# Redesigning a two-helix minibinder for a bacterial dirigent protein

The target is a bacterial dirigent protein: MKFRKLATGFVTLALVSAVASGPAIAQQPVAAPVAKKYTTLVLNQGVPKIDVLTTMVGQDIESIVIFSAPLTTKAGKSAGNVAGFLTDLEIGATGSEIRFRNISFMLKGGQIIANGTGEYESTDRELPVQRPSKIAIIGGTGKYIGASGEVITRKNADGTFRHVFRLLK

The starting binder is: MSEEKKEISKILEGIIKPLKKILKGALKELYNAKQEEKENPGDEEIEEKIEALKEIIYDLKVIIYKLMDIYEENNQ

Predicted structure:
């Protein structure tokens, strides 16, 4: 077999690589990402009322954490309520629980709906202190129709919470 | 809070904390057993271990959450 048949193999591989690289790169320059504009909303949350339901579903243990709390502005004015539930998704290697978080912020003029996951100790009903949680804003109602972005939640040492909403314009 | 309620809270903390530690250990063991099951599908010893761990974990969660409810009610 001539050296050129081995070179043909390399050329074929190079052509496949060039085709995969060349058309994707050469067709259009990739524009730099446009900086996203956000409206920031900050709400404080009181100490939540928490209920936990634990059951067996088939051979699986299910814990559902249900919570609600009042919301206030930074100035301390009533701003509505938050309610939600957490469902177990997975056991972590350290004996932690990964939970699906489903939260409604019931505000004046409408709701903001947020979903995502968080990692909890198995008997923790709340986020650990100093571990902020970030979940997606997936929609809203009324004033907040079409809402998207994220909410960042932090637990304070006194058991209250702070929510920072980054709402896409 | 009264002195009696403070004593009850300390007793409940002394019961709840060790149970949470045992639960965390049992959850770690369940995680490990589930990894073993993925590598050895259909192994009856592994399946039996998983079922036993699930029963223990369920009972621990029920007991711990009941104790936490009593603890919170005592601290009102």
């Amino acid at each position: 077999m001539k050296f050129r048949k081995l070179a043909t193999g390399f050329v074929t591989l190079a052509l496949v690589s060039a085709v995969a690289s060349g058309p994707a790169i050469a067709q259009q320059p990739v524009a730099a990402p446009v900086a996203k504009k956000y409206t920031t909303l900050v709400l404080n949350q009181g100490v939540p009322k928490i209920d936990v339901l634990t059951t067996m579903v088939g051979q699986d243990i299910e814990s559902i954490v249900i919570f609600s709390a009042p919301l206030t502005t930074k100035a301390g004015k009533s701003a509505g309520n938050v309610a939600g539930f957490l469902t177990d998704l997975e056991i972590g290697a350290t004996g932690s629980e990964i939970r699906f978080r489903n939260i409604s912020f019931m505000l004046k003029g409408g709701q903001i709906i947020a979903n995502g996951t968080g990692e909890y100790e198995s008997t923790d009903r709340e986020l650990p202190v100093q571990r902020p949680s970030k979940i997606a804003i997936i929609g809203g109602t009324g004033k907040y129709i079409g809402a998207s972005g994220e909410v960042i939640t932090r637990k304070n040492a006194d058991g209250t919470f702070r929510h920072v909403f980054r709402l896409l314009k | 809070m009264s002195e009696e309620k403070k004593e009850i809270s300390k007793i409940l903390e002394g019961i709840i904390k060790p149970l949470k530690k045992i639960l965390k250990g049992a959850l770690k063991e369940l995680y490990n057993a589930k990894q073993e099951e993925k590598e050895n599908p259909g192994d009856e010893e592994i399946e039996e271990k998983i079922e036993a761990l699930k029963e223990i974990i369920y009972d621990l969660k029920v007991i711990i959450y009941k104790l936490m409810d009593i603890y919170e009610e005592n601290n009102q």

All structures and changes in binding described here are predictions, not measurements.

## K54T

In the binder's second helix, K54 forms a salt bridge with target D60 and lies against target Q59, hydrogen bonding to its backbone. With threonine here, predicted affinity is higher, and the candidate becomes the running best. Both polar links disappear, but the new residue rests on target Q59 and I61. Close packing by a compact side chain may be worth more here than an exposed charge pair.

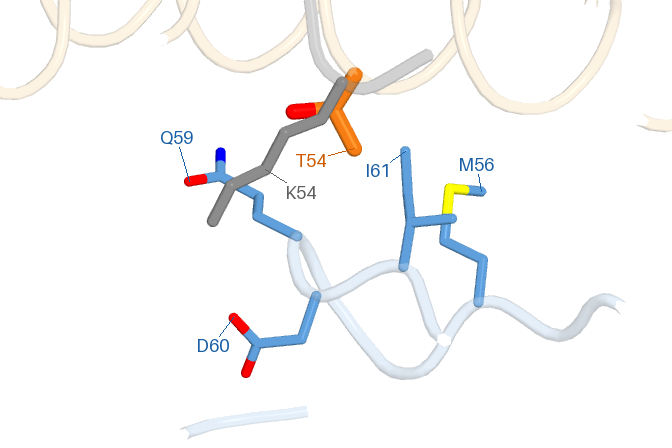
K54T near target Q59, D60 and I61, with the old side chain gray, the new one orange and target residues blue. Dashes in these pictures mark polar contacts in a single prediction; the description keeps to bonds found in a majority of the models.

## Y58F

One turn along, binder Y58 covers target T54, T55, M56 and I61. Removing its hydroxyl leaves predicted binding essentially unchanged, so the running best stands. Phenylalanine covers the same residues, suggesting that the ring provides the useful contact.

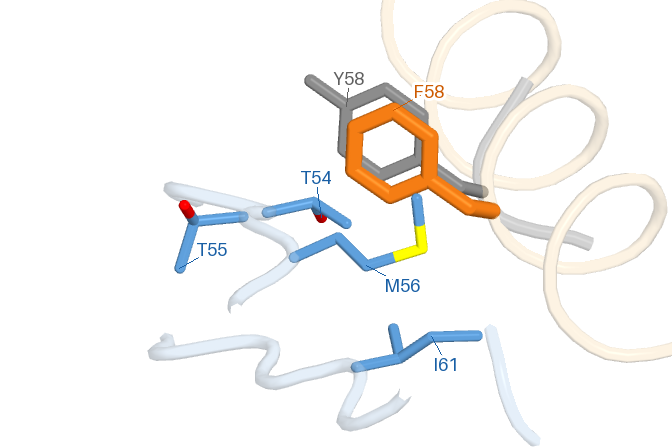
Y58F beside target T54, T55, M56 and I61.

## L23K, K24R and K61E

In the first helix, binder L23 touches target S122 and K24 pairs with target E121. In the second, K61 bridges target D88 and E97 and contacts target T54 and S63. The candidate scores far below the running best, and no reliable bound structure emerges. Placing a glutamate against two acids is a plausible cause, although the three replacements are not separated.

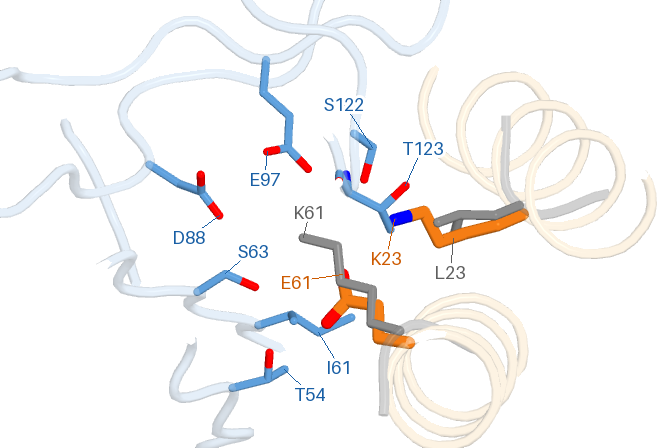
K61E and L23K, laid onto the earlier design's pose, near target D88, E97 and S122.

## E37Q, E51D and Y58F

Binder E37 has no lasting target contact, E51 grazes target Q59, and Y58 covers the patch around target M56. Predicted binding is improved, and all three replacements are carried forward. Binder D51 and E47 now hydrogen bond to target Q59, binder I50 packs against it, and binder E55 meets target M56. Q37 stays clear of the target, while F58 loses target I61. A better fit around Q59 may explain the gain, as Y58F alone made little difference.

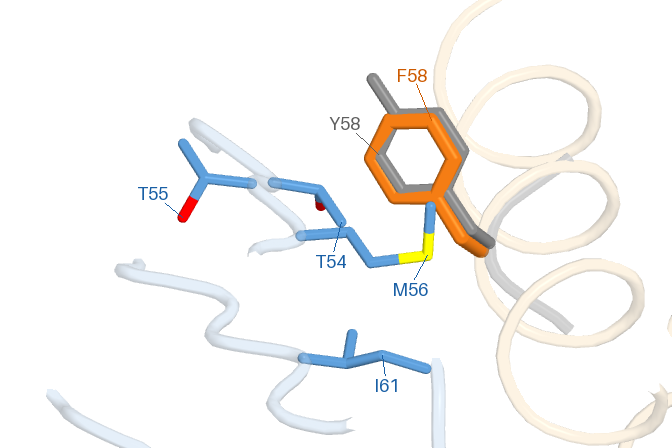
Y58F with target T54, T55, M56 and I61.

## Y65F

Binder Y65, in the second helix, lies against target V52, T123 and R125. The candidate scores level with the running best and is not kept. Phenylalanine preserves these contacts and adds target D124, so the hydroxyl appears dispensable in this design.

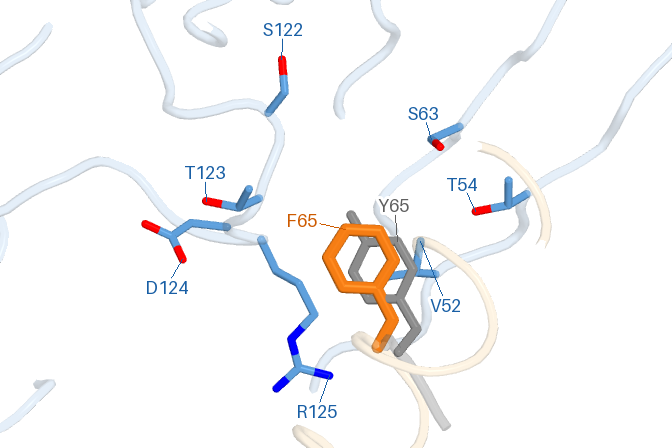
Y65F among target V52, T123, D124 and R125.

## I50L and T54I

Binder I50 touches target Q59, and binder T54 fits against target M56, Q59 and I61. Predicted affinity is lower with this pair. L50 keeps its contact and I54 adds target D60, while binder E55 leaves target M56. New polar links form to target Q59 and D60, so the contacts do not readily explain the loss. Isoleucine may be slightly too bulky beside the acidic D60.

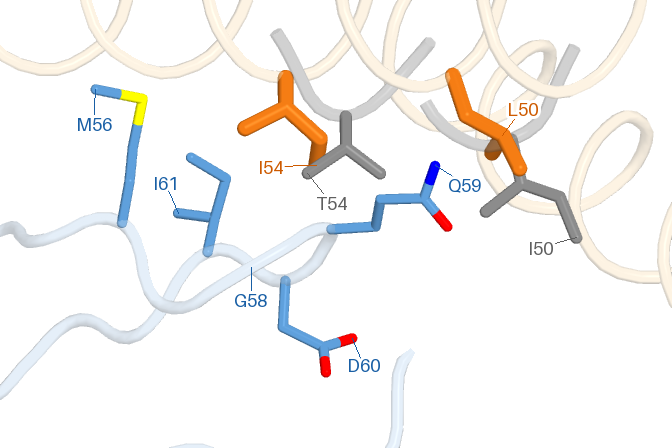
T54I and I50L near target M56, Q59, D60 and I61.

## L30Q, I50F and E72Q

Binder L30 rests on target I91, I50 rests on target Q59, and E72 forms a salt bridge with target R125. The candidate scores below the running best. Neither Q30 nor F50 holds a steady contact, and Q72 offers R125 only a neutral hydrogen bond. The lost packing and the lost charge pair could both contribute.

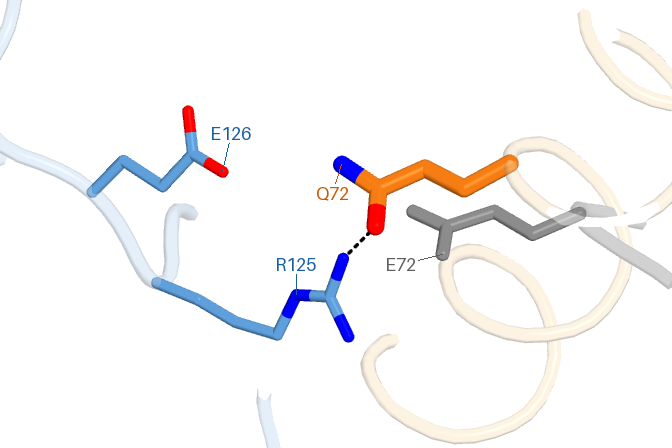
E72Q beside target R125 and E126.

## K34R, E47S and F58L

Binder K34 brushes target Q59, E47 hydrogen bonds to it, and F58 lies over target T54, T55 and M56. Together the replacements reduce predicted binding. Yet R34 gains a salt bridge with target D60, both R34 and S47 hydrogen bond to target Q59, and L58 keeps the ring's partners. Binder T54 does lose target M56. Leucine may fill this patch less well than a flat ring, though the contacts leave the cause uncertain.

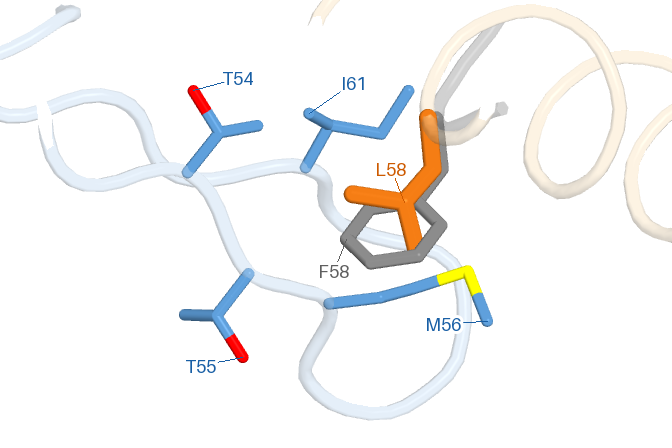
F58L against target T54, T55, M56 and I61.

## T54W and M68V

Binder T54 sits among target M56, Q59 and I61, while M68, late in the second helix, lies along target R125. Predicted affinity is far lower, and the model finds no convincing complex. Tryptophan probably overfills a space that suits threonine, although the shorter valine, which favors helices less than methionine does, may share responsibility.

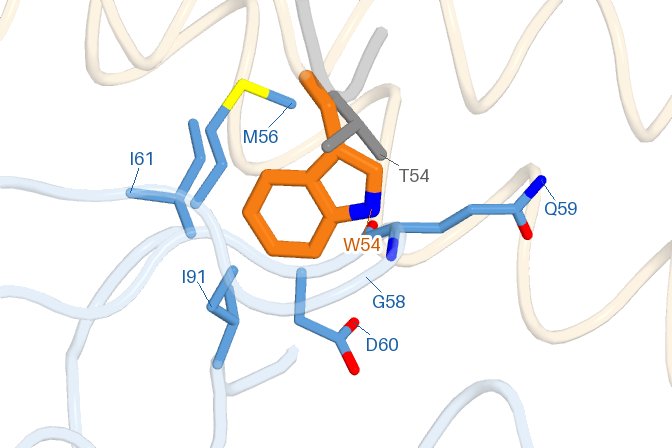
T54W near target M56, Q59, I61 and I91.

## K28I and M68L

Binder K28, in the first helix, touches target T94, and M68 touches target R125. This candidate scores above the running best and takes its place. I28 keeps the T94 contact, while L68 shifts to target T123. Both new side chains are nonpolar and less flexible, so they may settle against the threonines at a smaller cost in freedom of motion. Their separate contributions are unknown.

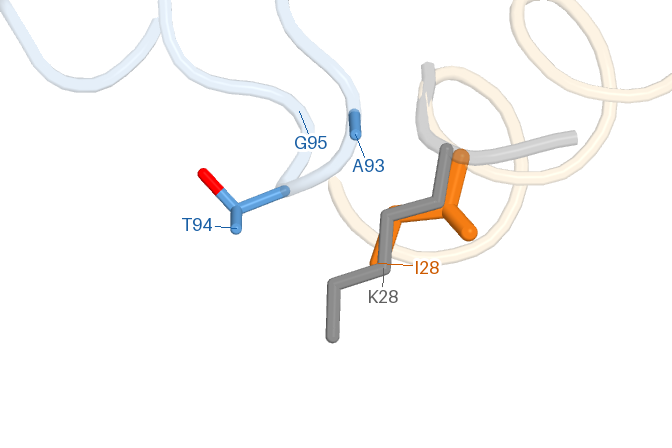
K28I beside target A93, T94 and G95.

## L23N, L27V and F58A

Binder L23 skims target S122 and T123, L27 meets target I91 and G95, and F58 spans target T54, T55, M56 and I61. Predicted binding is greatly reduced. N23 gains a hydrogen bond to S122 and V27 retains both partners, but A58 no longer reaches target T54 or T55. Losing the ring's broad surface is the likeliest explanation.

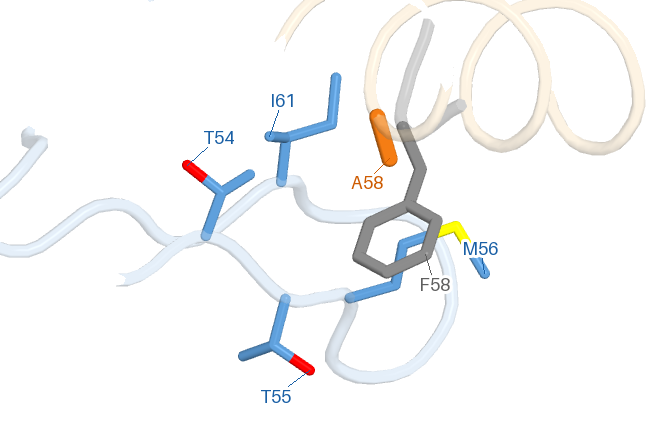
F58A with target T54, T55, M56 and I61.

## I50V

Binder I50 leans on target Q59. Shortening it by one carbon leaves predicted affinity about the same, and isoleucine stays. Valine still reaches Q59, and new hydrogen bonds to that residue from binder K34 and Q37 bring no evident benefit.

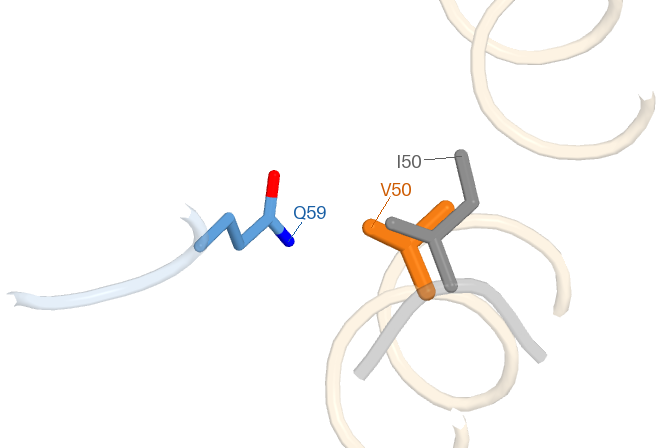
I50V next to target Q59.

## F58V, Y65F and E72D

Binder F58 covers the patch around target M56, Y65 contacts target V52, T123 and R125, and E72 pairs with R125. The candidate scores below the running best. Each new residue keeps its predecessor's partners, but binder V62 loses target T54 and binder K61 loses its hydrogen bond to target S63. Since Y65F was tolerated earlier, suspicion falls on the smaller residue at 58 or the shorter acid at 72.

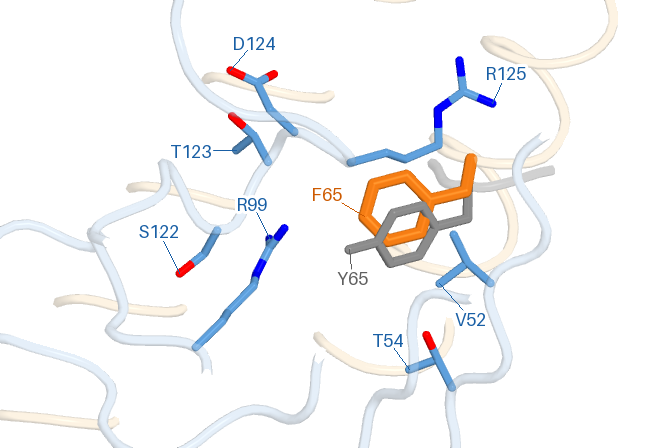
Y65F near target V52, T123, D124 and R125.

## L27V, E47S and I64V

Binder L27 contacts target I91 and G95, E47 now only grazes target Q59, and I64 touches target T123. Predicted affinity is higher, making this the running best. V27 adds target S122, S47 hydrogen bonds to Q59 through both backbone and side chain, and V64 scarcely reaches T123. Binder K20 and L23 now meet T123, and binder L30 meets I91, although binder K24 loses its salt bridge with target E121.

Smaller side chains may let the helices seat more closely. L27V and E47S each appeared in a poorer candidate earlier, which shows why a combination's result cannot be assigned to every member.

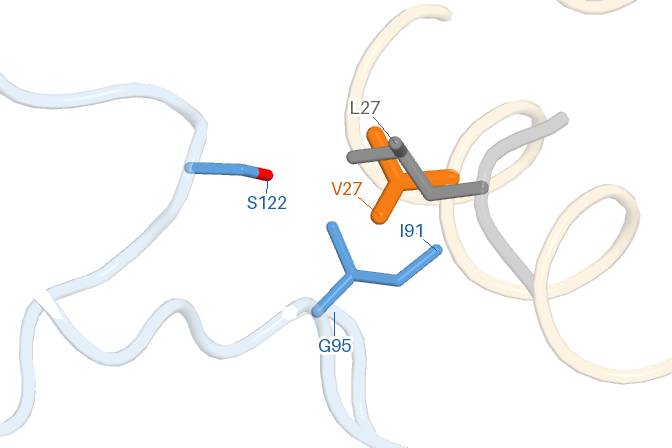
L27V beside target I91, G95 and S122.

## K20Q, E55D and Y65W

Binder K20 touches target T123 and pairs with D124, while E55 rests on target M56. Binder Y65 lies against target V52, D124 and R125 and hydrogen bonds to R99 and the S122 backbone. Predicted binding is reduced. Q20 exchanges the salt bridge for a hydrogen bond to the T123 backbone, and D55 hardly reaches M56. W65 touches more residues but loses the R99 hydrogen bond. The forfeited polar links may outweigh the added surface.

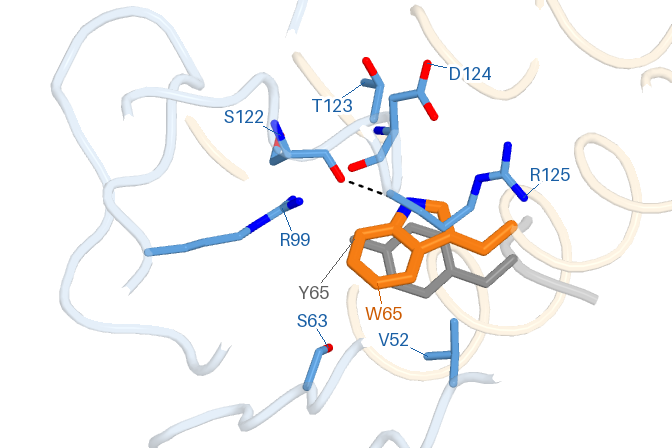
Y65W among target V52, S63, R99, S122, D124 and R125.

## L30P

Binder L30, within the first helix, packs against target I91. With proline, the candidate scores far below the running best. Binder positions 27, 30 and 31 all lose I91, and binder K61 loses its salt bridge with target D88. Proline cannot donate a backbone hydrogen bond and probably distorts the helix, spreading the damage beyond one site.

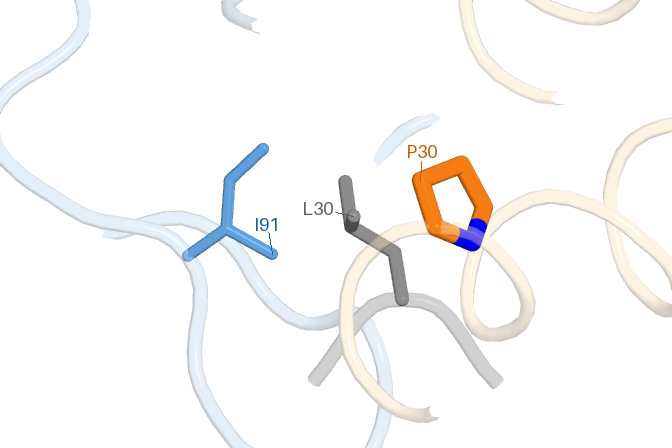
L30P near target I91.

## E55D

Binder E55 lies against target M56. Predicted binding is effectively unchanged with aspartate, so glutamate remains. The shorter side chain makes only faint contact with M56, suggesting that this contact matters little and that the earlier loss with K20Q and Y65W owed more to those replacements.

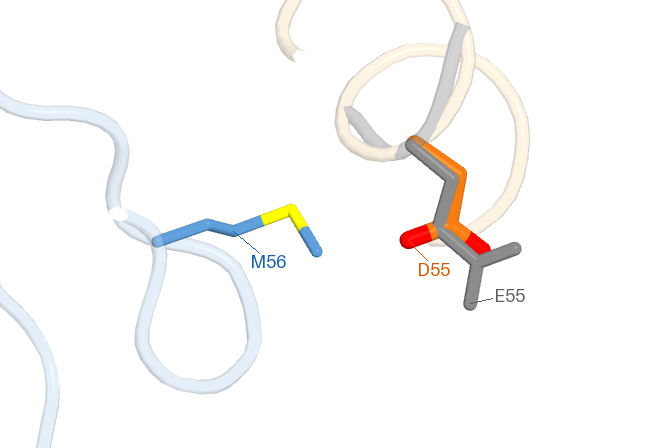
E55D next to target M56.

## What the predictions favor

The best design carries L27V, K28I, E37Q, E47S, E51D, K54T, Y58F, I64V and M68L, and its predicted affinity is far higher than the starting binder's.

Its sequence is: MSEEKKEISKILEGIIKPLKKILKGAVIELYNAKQEQKENPGDEEISEKIDALTEIIFDLKVIVYKLLDIYEENNQ

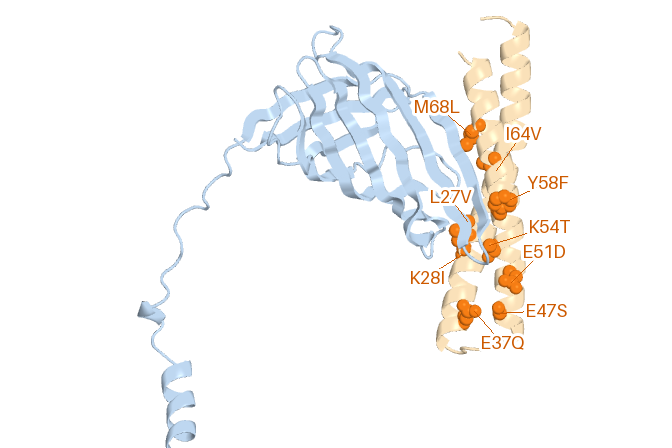
The final complex, with the target pale blue, the binder pale orange and side chains that differ from the start as orange spheres.

Along the binder's first helix, the predictions favor nonpolar packing from V27, I28, L30 and Y31 against target I91 through G95. Along the second, they favor compact threonine at 54 and an aromatic ring at 58 over the patch around target M56 and I61. Short polar residues at binder 47 and 51 hydrogen bond to target Q59, with isoleucine or valine at 50 beside it. Tyrosine at binder 65 covers target V52 and R125, and phenylalanine did about as well in an earlier design.

The favored charges complement the target: binder K61 faces D88 and E97, binder K20 faces D124, and binder E72 faces R125.

The predictions argue most directly against proline at binder 30. Evidence from combined replacements also discourages bulk at 54, losing the ring at 58, an acid at 61 and a polar residue at 30. Extra hydrogen bonds or salt bridges around target Q59 and D60 do not by themselves ensure better predicted binding.